# Mutations in an antibody Fv against a Hydrogenibacillus cysteinyl-tRNA synthetase related protein

Target, cysteinyl-tRNA synthetase related protein: MHYRHIGDRFDIESYKYDGKLHRRWSGNLLLADGRRIICGNDRVAVTEADGTTWTTREPAICFFDRREWFNVIAMLREDGVHFYCNISTPAEWRRGTLTYVDLDLDVRVTPDGEVEVLDKEEFRVNRERYAYPLKVVTQARRALGRLLRLIQARRPPFDPDVVHRYHARFVRLVGS

Starting Fv, with heavy (HC) and light (LC) chains each numbered sequentially: VH: EVQLVESGGGLIQPGGSLRLSCAASGLTSGPLNMHWVRQAPGKGLEWVSVLRPFDDKNYADSVKGRFTISRNNSKNTLYLQMNSLRAEDTAIYYCARAEPFSEFSWGQGTLVTVSS VL: DIQMTQSPSSVSASVGDRVTITCRASQGINNELAWYQQKPGKAPQLLIYAASRLASGVPPRFSGSGSGTDFTLTITSLQPEDFASYYCQQDYRSPSLTFGGGTKVEIK

Backbone model:
């Protein structure tokens, strides 16, 4: 995992628990330490589970962690920073791609600080459909609780100043 | 391309043991949800076992307690330890790997014959 | 466990014929059904996924339909290379892969 340099582009792939692709996109590396993987992107292709593609229309800073069971996508929009958080397995490098398993639950945070937990019904259905083992269910629930506490306390990455600093770094790396 | 190569099949007496291997090369990214599927001579496909993330192992009722699935991540190799073999375990054993977009990569199989 | 009932078990057909194979699931599986082709001595190959979507490189004479519990594979004009065994497989519930009993398409 030491072959990555700041600025390198890499693919990011999420999977459902049955091993099928959920979403593919990309980012440029902004930070990698023994735990955190932070990247930026703007106007990147996104491939959905059914193979259809679309292009993002706004800058984003993506916060991945090799031990936490969530990741955070900070989207920089005209009205401020919006956070989209996925409950997931910890991120792993696999043959140059950053990979995680999506566990259905999502949390959205508006610039005003309003918090919405999404897809609780999807989690309930997929727990049965994919037969999530108890240890996966336990980690997902624990991760949701921790994520909500970080949001409430406005701890990184939920500090907009942190997001803007990483975005400035991204612009310097890919701008001329 | 992804290639899966099974090995370890052969002739064994009832009650004996064999260990099958599935070596993977050319793997893409993603979780290694890997299956064993068997096909008795002249018969259809029968699911045997799967290994999923976090060492989550599942087995068909017909082999539960006798077969053990495992892997060695450093060698990109899936194993099936088959104990207490019976005549009805005679089959070609395939490994199959889940792929994006609902596809599986399949090996060419290894023959296991259980006969006195 | 979900059981997959496939019929017919075999069919004799000539080049150019229309062949229809059916598959019934013991409970609803939405559209999460795949069809595989297996030629003698070869591993199965995916034809159809999500009940009706053709896998890459599969000729348009193959089509799939259905949802819920009842599914159909149709070959509209049988070709010499289509003489093979065909299997449905449910893709809805993990962890197992559940296959239908198979349909052997033979030359008349």
């Amino acid at each position: 995992m030491h072959y990555r340099h700041i600025g390198d582009r890499f693919d990011i792939e999420s999977y459902k628990y049955d091993g099928k692709l959920h979403r593919r996109w990309s980012g440029n590396l902004l930070l990698a330490d023994g735990r955190r993987i932070i990247c930026g992107n703007d106007r990147v292709a996104v491939t959905e589970a059914d193979g259809t593609t679309w292009t993002t229309r706004e800058p984003a800073i993506c916060f991945f962690d090799r031990r936490e069971w969530f990741n955070v996508i900070a989207m920089l929009r005209e009205d401020g920073v919006h956070f989209y958080c996925n409950i997931s397995t910890p991120a792993e490098w696999r043959r140059g791609t950053l990979t995680y398993v999506d566990l259905d639950l999502d949390v959205r945070v508006t610039p005003d600080g309003e918090v919405e937990v999404l897809d609780k019904e999807e989690f309930r259905v997929n727990r049965e459909r994919y037969a999530y083992p108890l240890k996966v269910v336990t980690q997902a629930r624990r991760a949701l609780g921790r994520l909500l506490r970080l949001i409430q306390a406005r701890r990184p990455p939920f500090d907009p100043d942190v997001v803007h600093r990483y975005h400035a770094r991204f612009v310097r790396l890919v701008g001329s | 391309e992804v290639q899966l190569v099974e090995s370890g099949g052969g002739l064994i007496q009832p009650g004996g043991s064999l260990r099958l291997s599935c070596a993977a090369s050319g793997l893409t990214s993603g979780p290694l949800n890997m299956h064993w599927v068997r096909q008795a001579p002249g018969k259809g496909l029968e699911w045997v076992s799967v290994l999923r993330p976090f060492d989550d192992k599942n087995y068909a009722d017909s082999v539960k307690g006798r077969f053990t699935i495992s892997r060695n991540n450093s060698k990109n190799t899936l194993y099936l330890q088959m104990n207490s073999l019976r005549a009805e375990d005679t089959a070609i054993y395939y490994c199959a790997r889940a792929e994006p977009f609902s596809e599986f990569s399949w090996g060419q199989g290894t023959l296991v014959t259980v006969s006195s | 466990d979900i059981q997959m009932t496939q019929s017919p078990s075999s069919v004799s057909a000539s080049v150019g014929d229309r062949v229809t194979i059916t598959c019934r699931a013991s409970q609803g599986i939405n559209n999460e059904l795949a069809w595989y082709q297996q030629k003698p001595g070869k591993a199965p190959q995916l034809l159809i996924y999500a009940a009706s979507r053709l896998a890459s490189g599969v000729p348009p004479r193959f089509s799939g339909s259905g949802s819920g519990t009842d599914f159909t594979l149709t070959i509209t004009s049988l070709q010499p290379e289509d003489f093979a065994s065909y299997y449905c497989q449910q893709d809805y519930r993990s962890p197992s892969l559940t296959f239908g009993g198979g349909t052997k398409v033979e030359i008349k």

All structures and binding effects described here are computed predictions rather than measurements.

## HC Leu27Ile, Ser29Gly and Asp56Ser

Introducing HC Leu27Ile, Ser29Gly and Asp56Ser gives much looser predicted binding than the starting Fv, which remains the incumbent. The mutant cannot be placed reliably on the target. Originally, HC Ser29 hydrogen-bonds to target Glu13 and HC Asp56 to target Tyr17, and shortening these side chains may sacrifice both bonds.

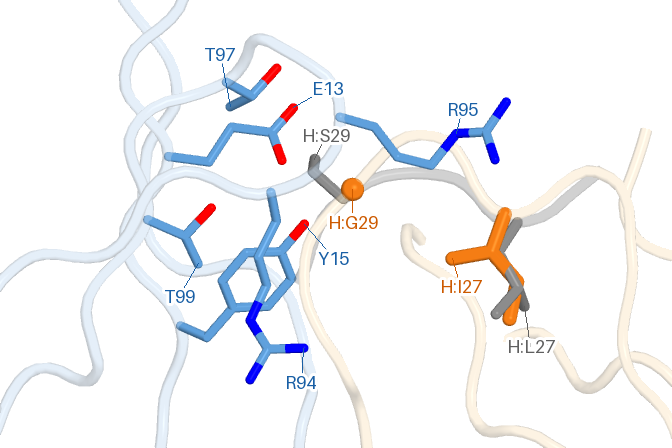
HC Ser29Gly and Leu27Ile overlaid on the earlier pose near target Glu13, Arg95 and Thr97, with old side chains gray, new ones orange and target residues blue. Throughout, dashed lines are the polar contacts of just the one model drawn; the text counts only contacts that most of the models share.

## HC Leu27Asp, Gly30Ser and Phe54Leu

The sequence containing HC Leu27Asp, Gly30Ser and Phe54Leu is predicted to bind more tightly and becomes the incumbent. The backbone hydrogen bond to target Arg95 passes from HC position 27 to HC Thr28, while HC Ser30 keeps the bond to target Arg94. HC Leu32 gains packing against target Tyr15 and Arg94 as HC Ser29 and Pro31 lose contacts, suggesting that CDR-H1 resettles. Of the phenylalanine's partners, HC Leu54 retains only target Trp69.

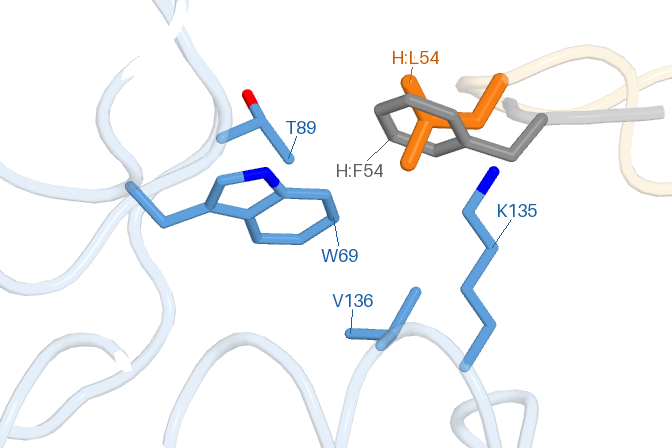
HC Phe54Leu beside target Trp69, Thr89 and Lys135.

## HC Pro53Val

The expected effect of HC Pro53Val on affinity is strongly detrimental. Valine still rests against target Tyr17 and Val101, but the backbone hydrogen bond to that tyrosine disappears, as do those from CDR-H1 to target Arg94 and Arg95. Proline's ring probably holds a backbone shape that supports both loops.

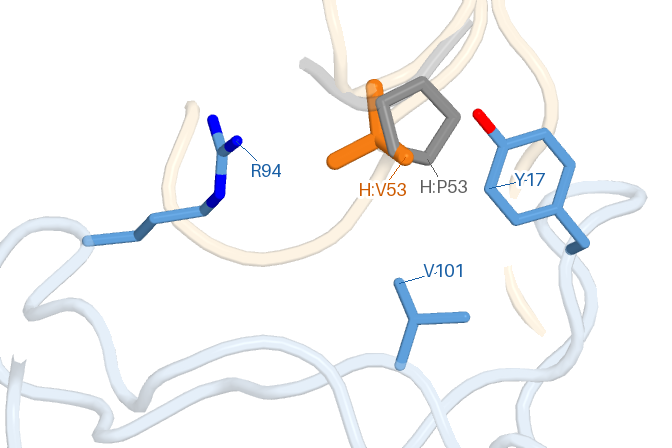
HC Pro53Val with target Tyr17, Arg94 and Val101.

## HC Leu54Tyr and LC Ser94Pro

Compared with the incumbent, the binder carrying HC Leu54Tyr and LC Ser94Pro shows a large loss of predicted affinity. Tyrosine adds contacts with target Lys135 and Val136, but proline, which has no amide hydrogen, loses the backbone pairing with target Arg129. CDR-H1 also loses hydrogen bonds, and either mutation could be responsible for the decline.

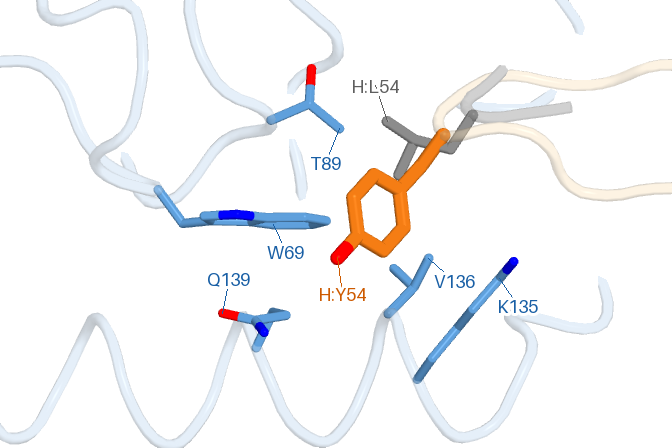
HC Leu54Tyr near target Trp69, Lys135 and Val136.

## HC Asn33Val

If we introduce HC Asn33Val, modelled binding tightens, and this design becomes the incumbent. Valine gives up asparagine's hydrogen bond to the target Gly19 backbone but still lies against target Asp18 and Gly19. A small nonpolar group may cost less to bury here than an amide, which must shed water.

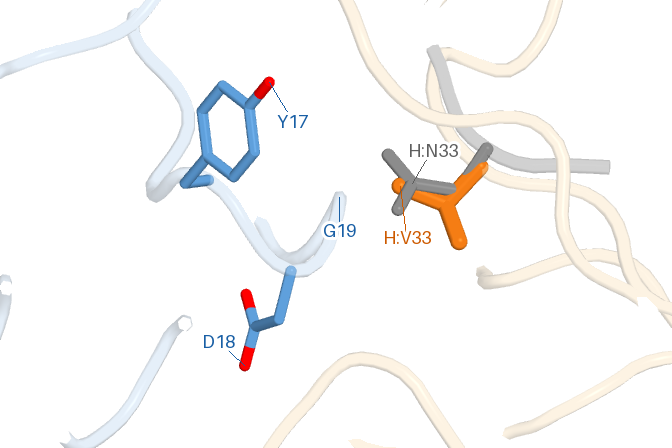
HC Asn33Val beside target Tyr17, Asp18 and Gly19.

## HC Leu54Phe

The sequence containing the reversion HC Leu54Phe is predicted to bind more loosely. The ring reaches target Thr89 as well as Trp69, but lacks the backbone hydrogen bond that leucine makes to target Lys135 in the incumbent. HC Pro53 also loses touch with target Val101, and HC Phe101 with target Ala49, so the extra bulk may disturb packing elsewhere.

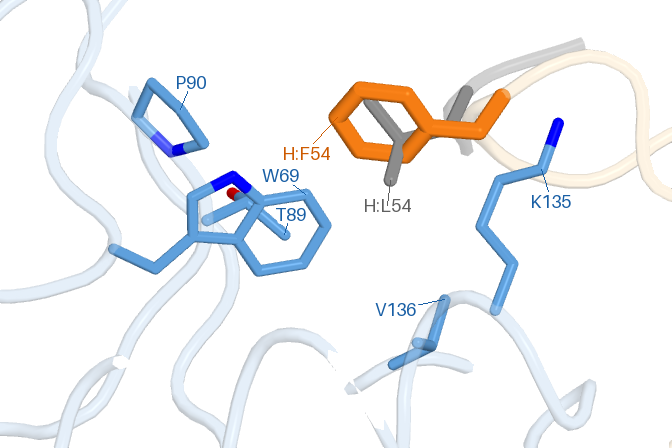
HC Leu54Phe with target Trp69, Thr89 and Lys135.

## HC Arg52Gly, HC Ser102Gly and LC Pro95Ser

Essentially no effect on affinity is expected from HC Arg52Gly, HC Ser102Gly and LC Pro95Ser, and the incumbent stays. Removing the arginine ends its packing against target Tyr17 and its hydrogen bonds to the backbone of target Tyr130 and Ala131. The other mutated sites only graze the target, before and after. New contacts, including HC Pro100 against target Tyr15, may compensate.

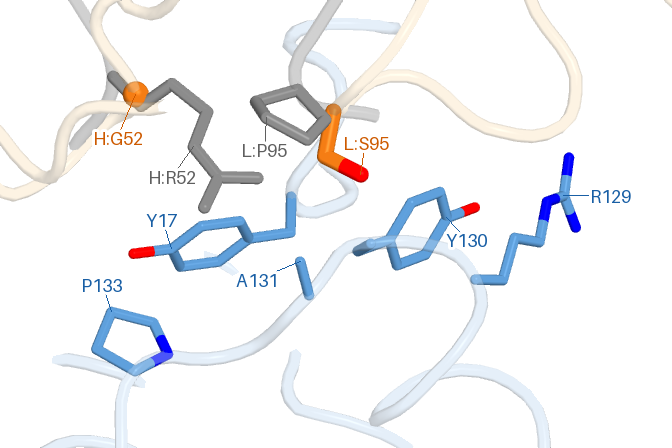
HC Arg52Gly and LC Pro95Ser near target Tyr17, Tyr130 and Ala131.

## HC Leu54Asp

Relative to the incumbent, the binder carrying HC Leu54Asp shows a steep loss of computed affinity. No dependable binding geometry emerges. Leucine lies against target Trp69, and a similarly sized carboxylate is probably a poor partner for that largely nonpolar surface.

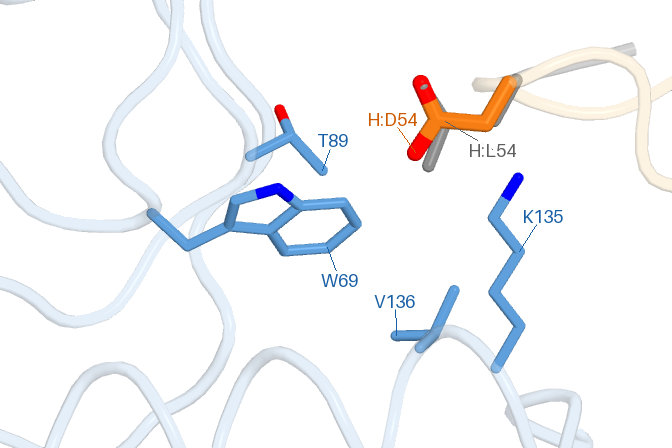
HC Leu54Asp with target Trp69, Thr89 and Val136.

## LC Tyr92His, Arg93Asn and Ser94Asn

Introducing LC Tyr92His, Arg93Asn and Ser94Asn loosens predicted binding. In the incumbent, LC Tyr92 leans on target Arg129, and both it and LC Ser94 bond to that residue through their backbones. LC His92 merely brushes it, LC Asn93 makes no lasting contact, and LC Asn94 keeps only the packing against target Tyr130. The reduced hold on target Arg129 is a likely cause.

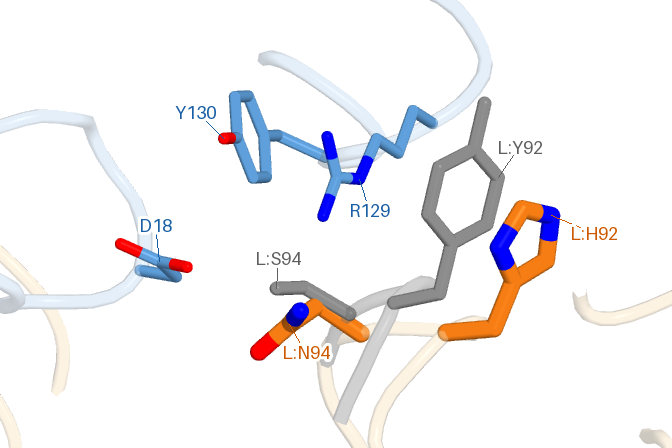
LC Ser94Asn and Tyr92His beside target Asp18, Arg129 and Tyr130.

## HC Ala98Glu and LC Ser94Val

The sequence containing HC Ala98Glu and LC Ser94Val is predicted to bind far more loosely. The contacts do not explain this: valine preserves serine's interactions, and glutamate stays against target Gly19 while adding a salt bridge to target Lys20. Burying the charge may cost more than the bridge returns.

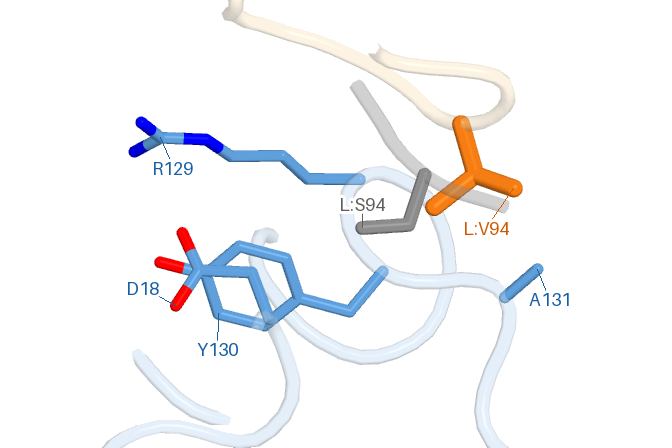
LC Ser94Val near target Arg129, Tyr130 and Ala131.

## HC Phe104Gln, LC Tyr92Glu and LC Arg93His

The modelled effect of HC Phe104Gln, LC Tyr92Glu and LC Arg93His on affinity is severely detrimental. The mutant's placement is too uncertain to assign contacts. In the incumbent, HC Phe104 sits against target Lys20 and LC Tyr92 against target Arg129, so these long basic side chains may prefer aromatic packing to polar partners here.

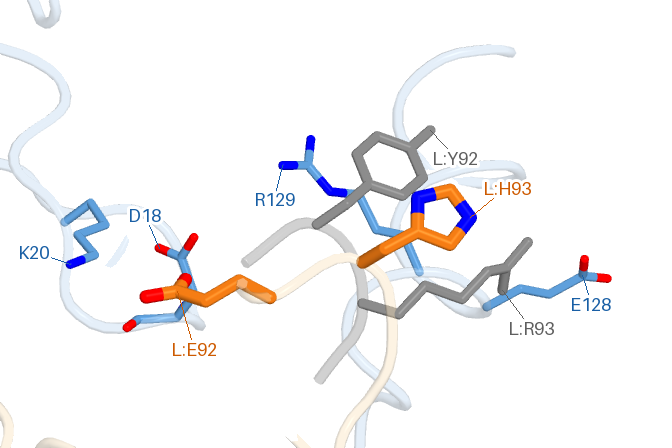
LC Tyr92Glu and Arg93His overlaid on the earlier pose near target Lys20, Glu128 and Arg129.

## HC Arg52Met and Asp56Phe

Against the incumbent, the binder carrying HC Arg52Met and Asp56Phe shows a loss of predicted affinity. Methionine still touches target Tyr17 but drops the bonds to the backbone of target Tyr130 and Ala131. Phenylalanine lies against target Pro133 and Lys135 but forfeits aspartate's hydrogen bond to target Tyr17. Nonpolar contact apparently does not replace these polar links.

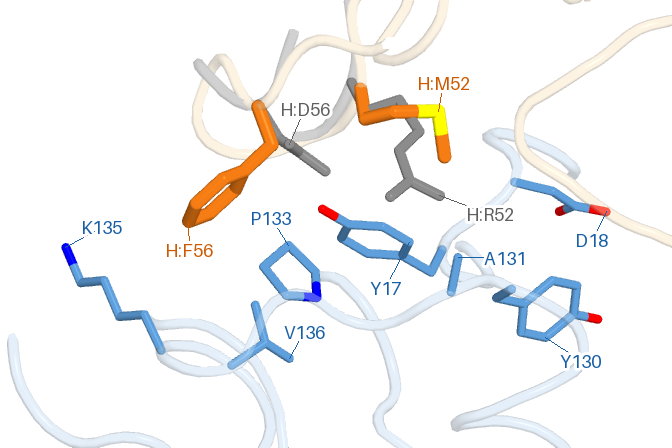
HC Asp56Phe and Arg52Met with target Tyr17, Tyr130 and Pro133.

## HC Pro31Glu, Pro53Met and Glu99Asp

If we introduce HC Pro31Glu, Pro53Met and Glu99Asp, computed binding becomes much looser. HC positions 31 and 99 remain marginal to the interface. Like valine earlier, HC Met53 keeps the packing but loses the backbone hydrogen bond to target Tyr17, again suggesting a structural role for proline, although its effect is not isolated here.

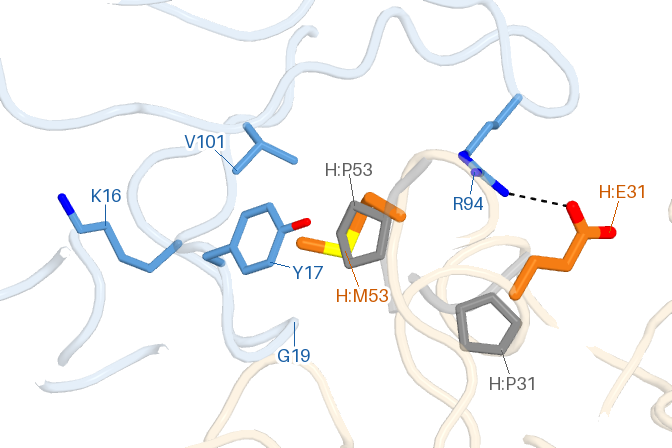
HC Pro53Met and Pro31Glu near target Tyr17, Arg94 and Val101.

## HC Thr28Ile, Val33Glu and Arg52Ser

The sequence containing HC Thr28Ile, Val33Glu and Arg52Ser is expected to bind much more loosely. The Fv adopts a different pose, in which HC Ile28 skims target Gln152 and neither HC Glu33 nor HC Ser52 holds a contact. In the former pose, glutamate would sit beside target Asp18, so charge repulsion may contribute.

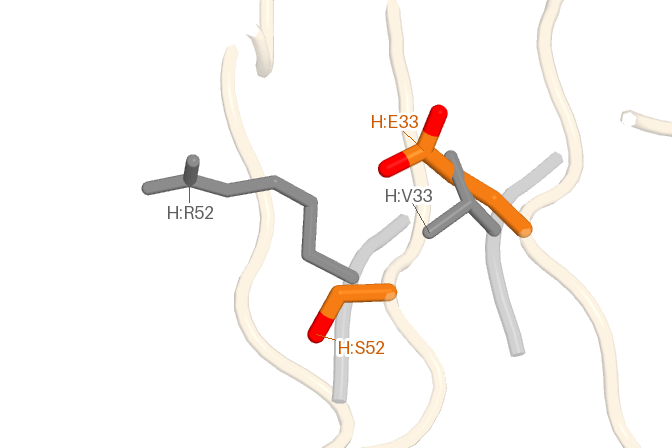
HC Arg52Ser and Val33Glu, with the old binder overlaid on the new pose and no target residue drawn.

## HC Ser29Val and Ala98Val

The predicted effect of HC Ser29Val and Ala98Val on affinity is beneficial, and both are kept. Where serine only grazes target Arg95, HC Val29 nestles against target Arg94 and Arg95. HC Val98 meets target Gly19 as alanine does, perhaps filling the space better. Their separate contributions are unresolved.

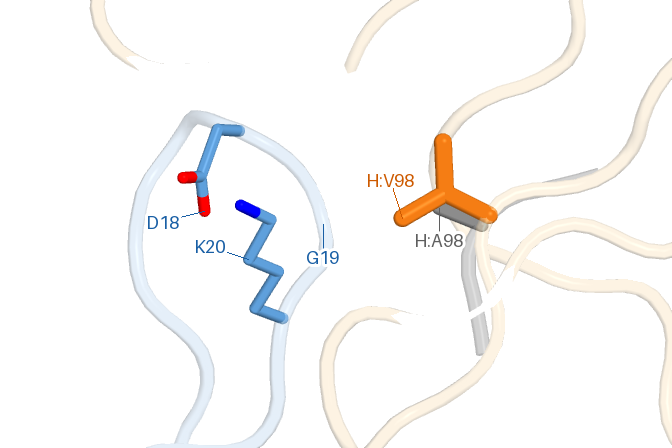
HC Ala98Val beside target Asp18, Gly19 and Lys20.

## HC Leu27Asp, Ser29Val, Gly30Ser, Asn33Val, Phe54Leu and Ala98Val

The best design overall carries these HC mutations with an unchanged LC. Its interface is confidently modelled, and its predicted binding is far better than that of the starting Fv.

Final sequence: VH: EVQLVESGGGLIQPGGSLRLSCAASGDTVSPLVMHWVRQAPGKGLEWVSVLRPLDDKNYADSVKGRFTISRNNSKNTLYLQMNSLRAEDTAIYYCARVEPFSEFSWGQGTLVTVSS VL: DIQMTQSPSSVSASVGDRVTITCRASQGINNELAWYQQKPGKAPQLLIYAASRLASGVPPRFSGSGSGTDFTLTITSLQPEDFASYYCQQDYRSPSLTFGGGTKVEIK

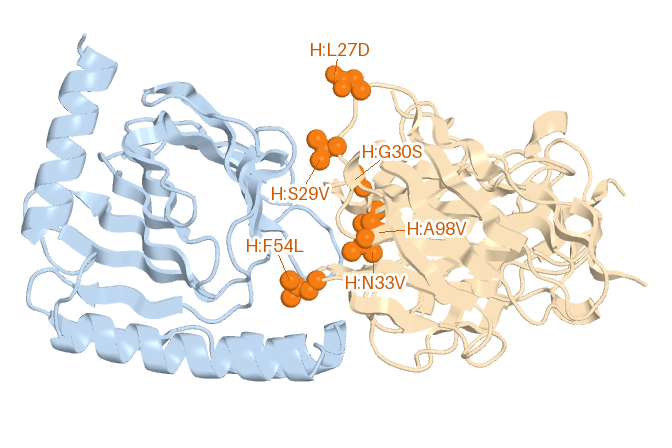
The final complex, with the target pale blue, the binder pale orange and side chains that differ from the start as orange spheres.

The predictions favor compact nonpolar side chains at several sites: HC Val33 and Val98 over the target loop around Gly19, HC Leu54 against target Trp69, and HC Val29 along target Arg94 and Arg95. Of these, only HC Val33 and Leu54 are supported by single mutations. HC Phe101, never varied, covers target Leu21, Thr47, Ala49 and Gly51.

They also favor preserving the hydrogen bonds from HC Pro53 and Asp56 to target Tyr17, and from the backbones of LC Tyr92 and Ser94 to target Arg129. HC Arg52 bonds to the target backbone, although one combination tolerates its removal. In the final model, acidic residues meet the target's basic ones: HC Asp27 pairs with target Arg95, LC Glu32 with target Lys20 and Arg129, and LC Asp91 with target Lys20.

The predictions disfavor replacing HC Pro53 or placing an acidic or aromatic residue at HC position 54. Less directly, combined mutations argue against glutamate at HC positions 33 and 98 and against replacing LC Tyr92 or Ser94. An added contact or salt bridge does not by itself ensure tighter predicted binding.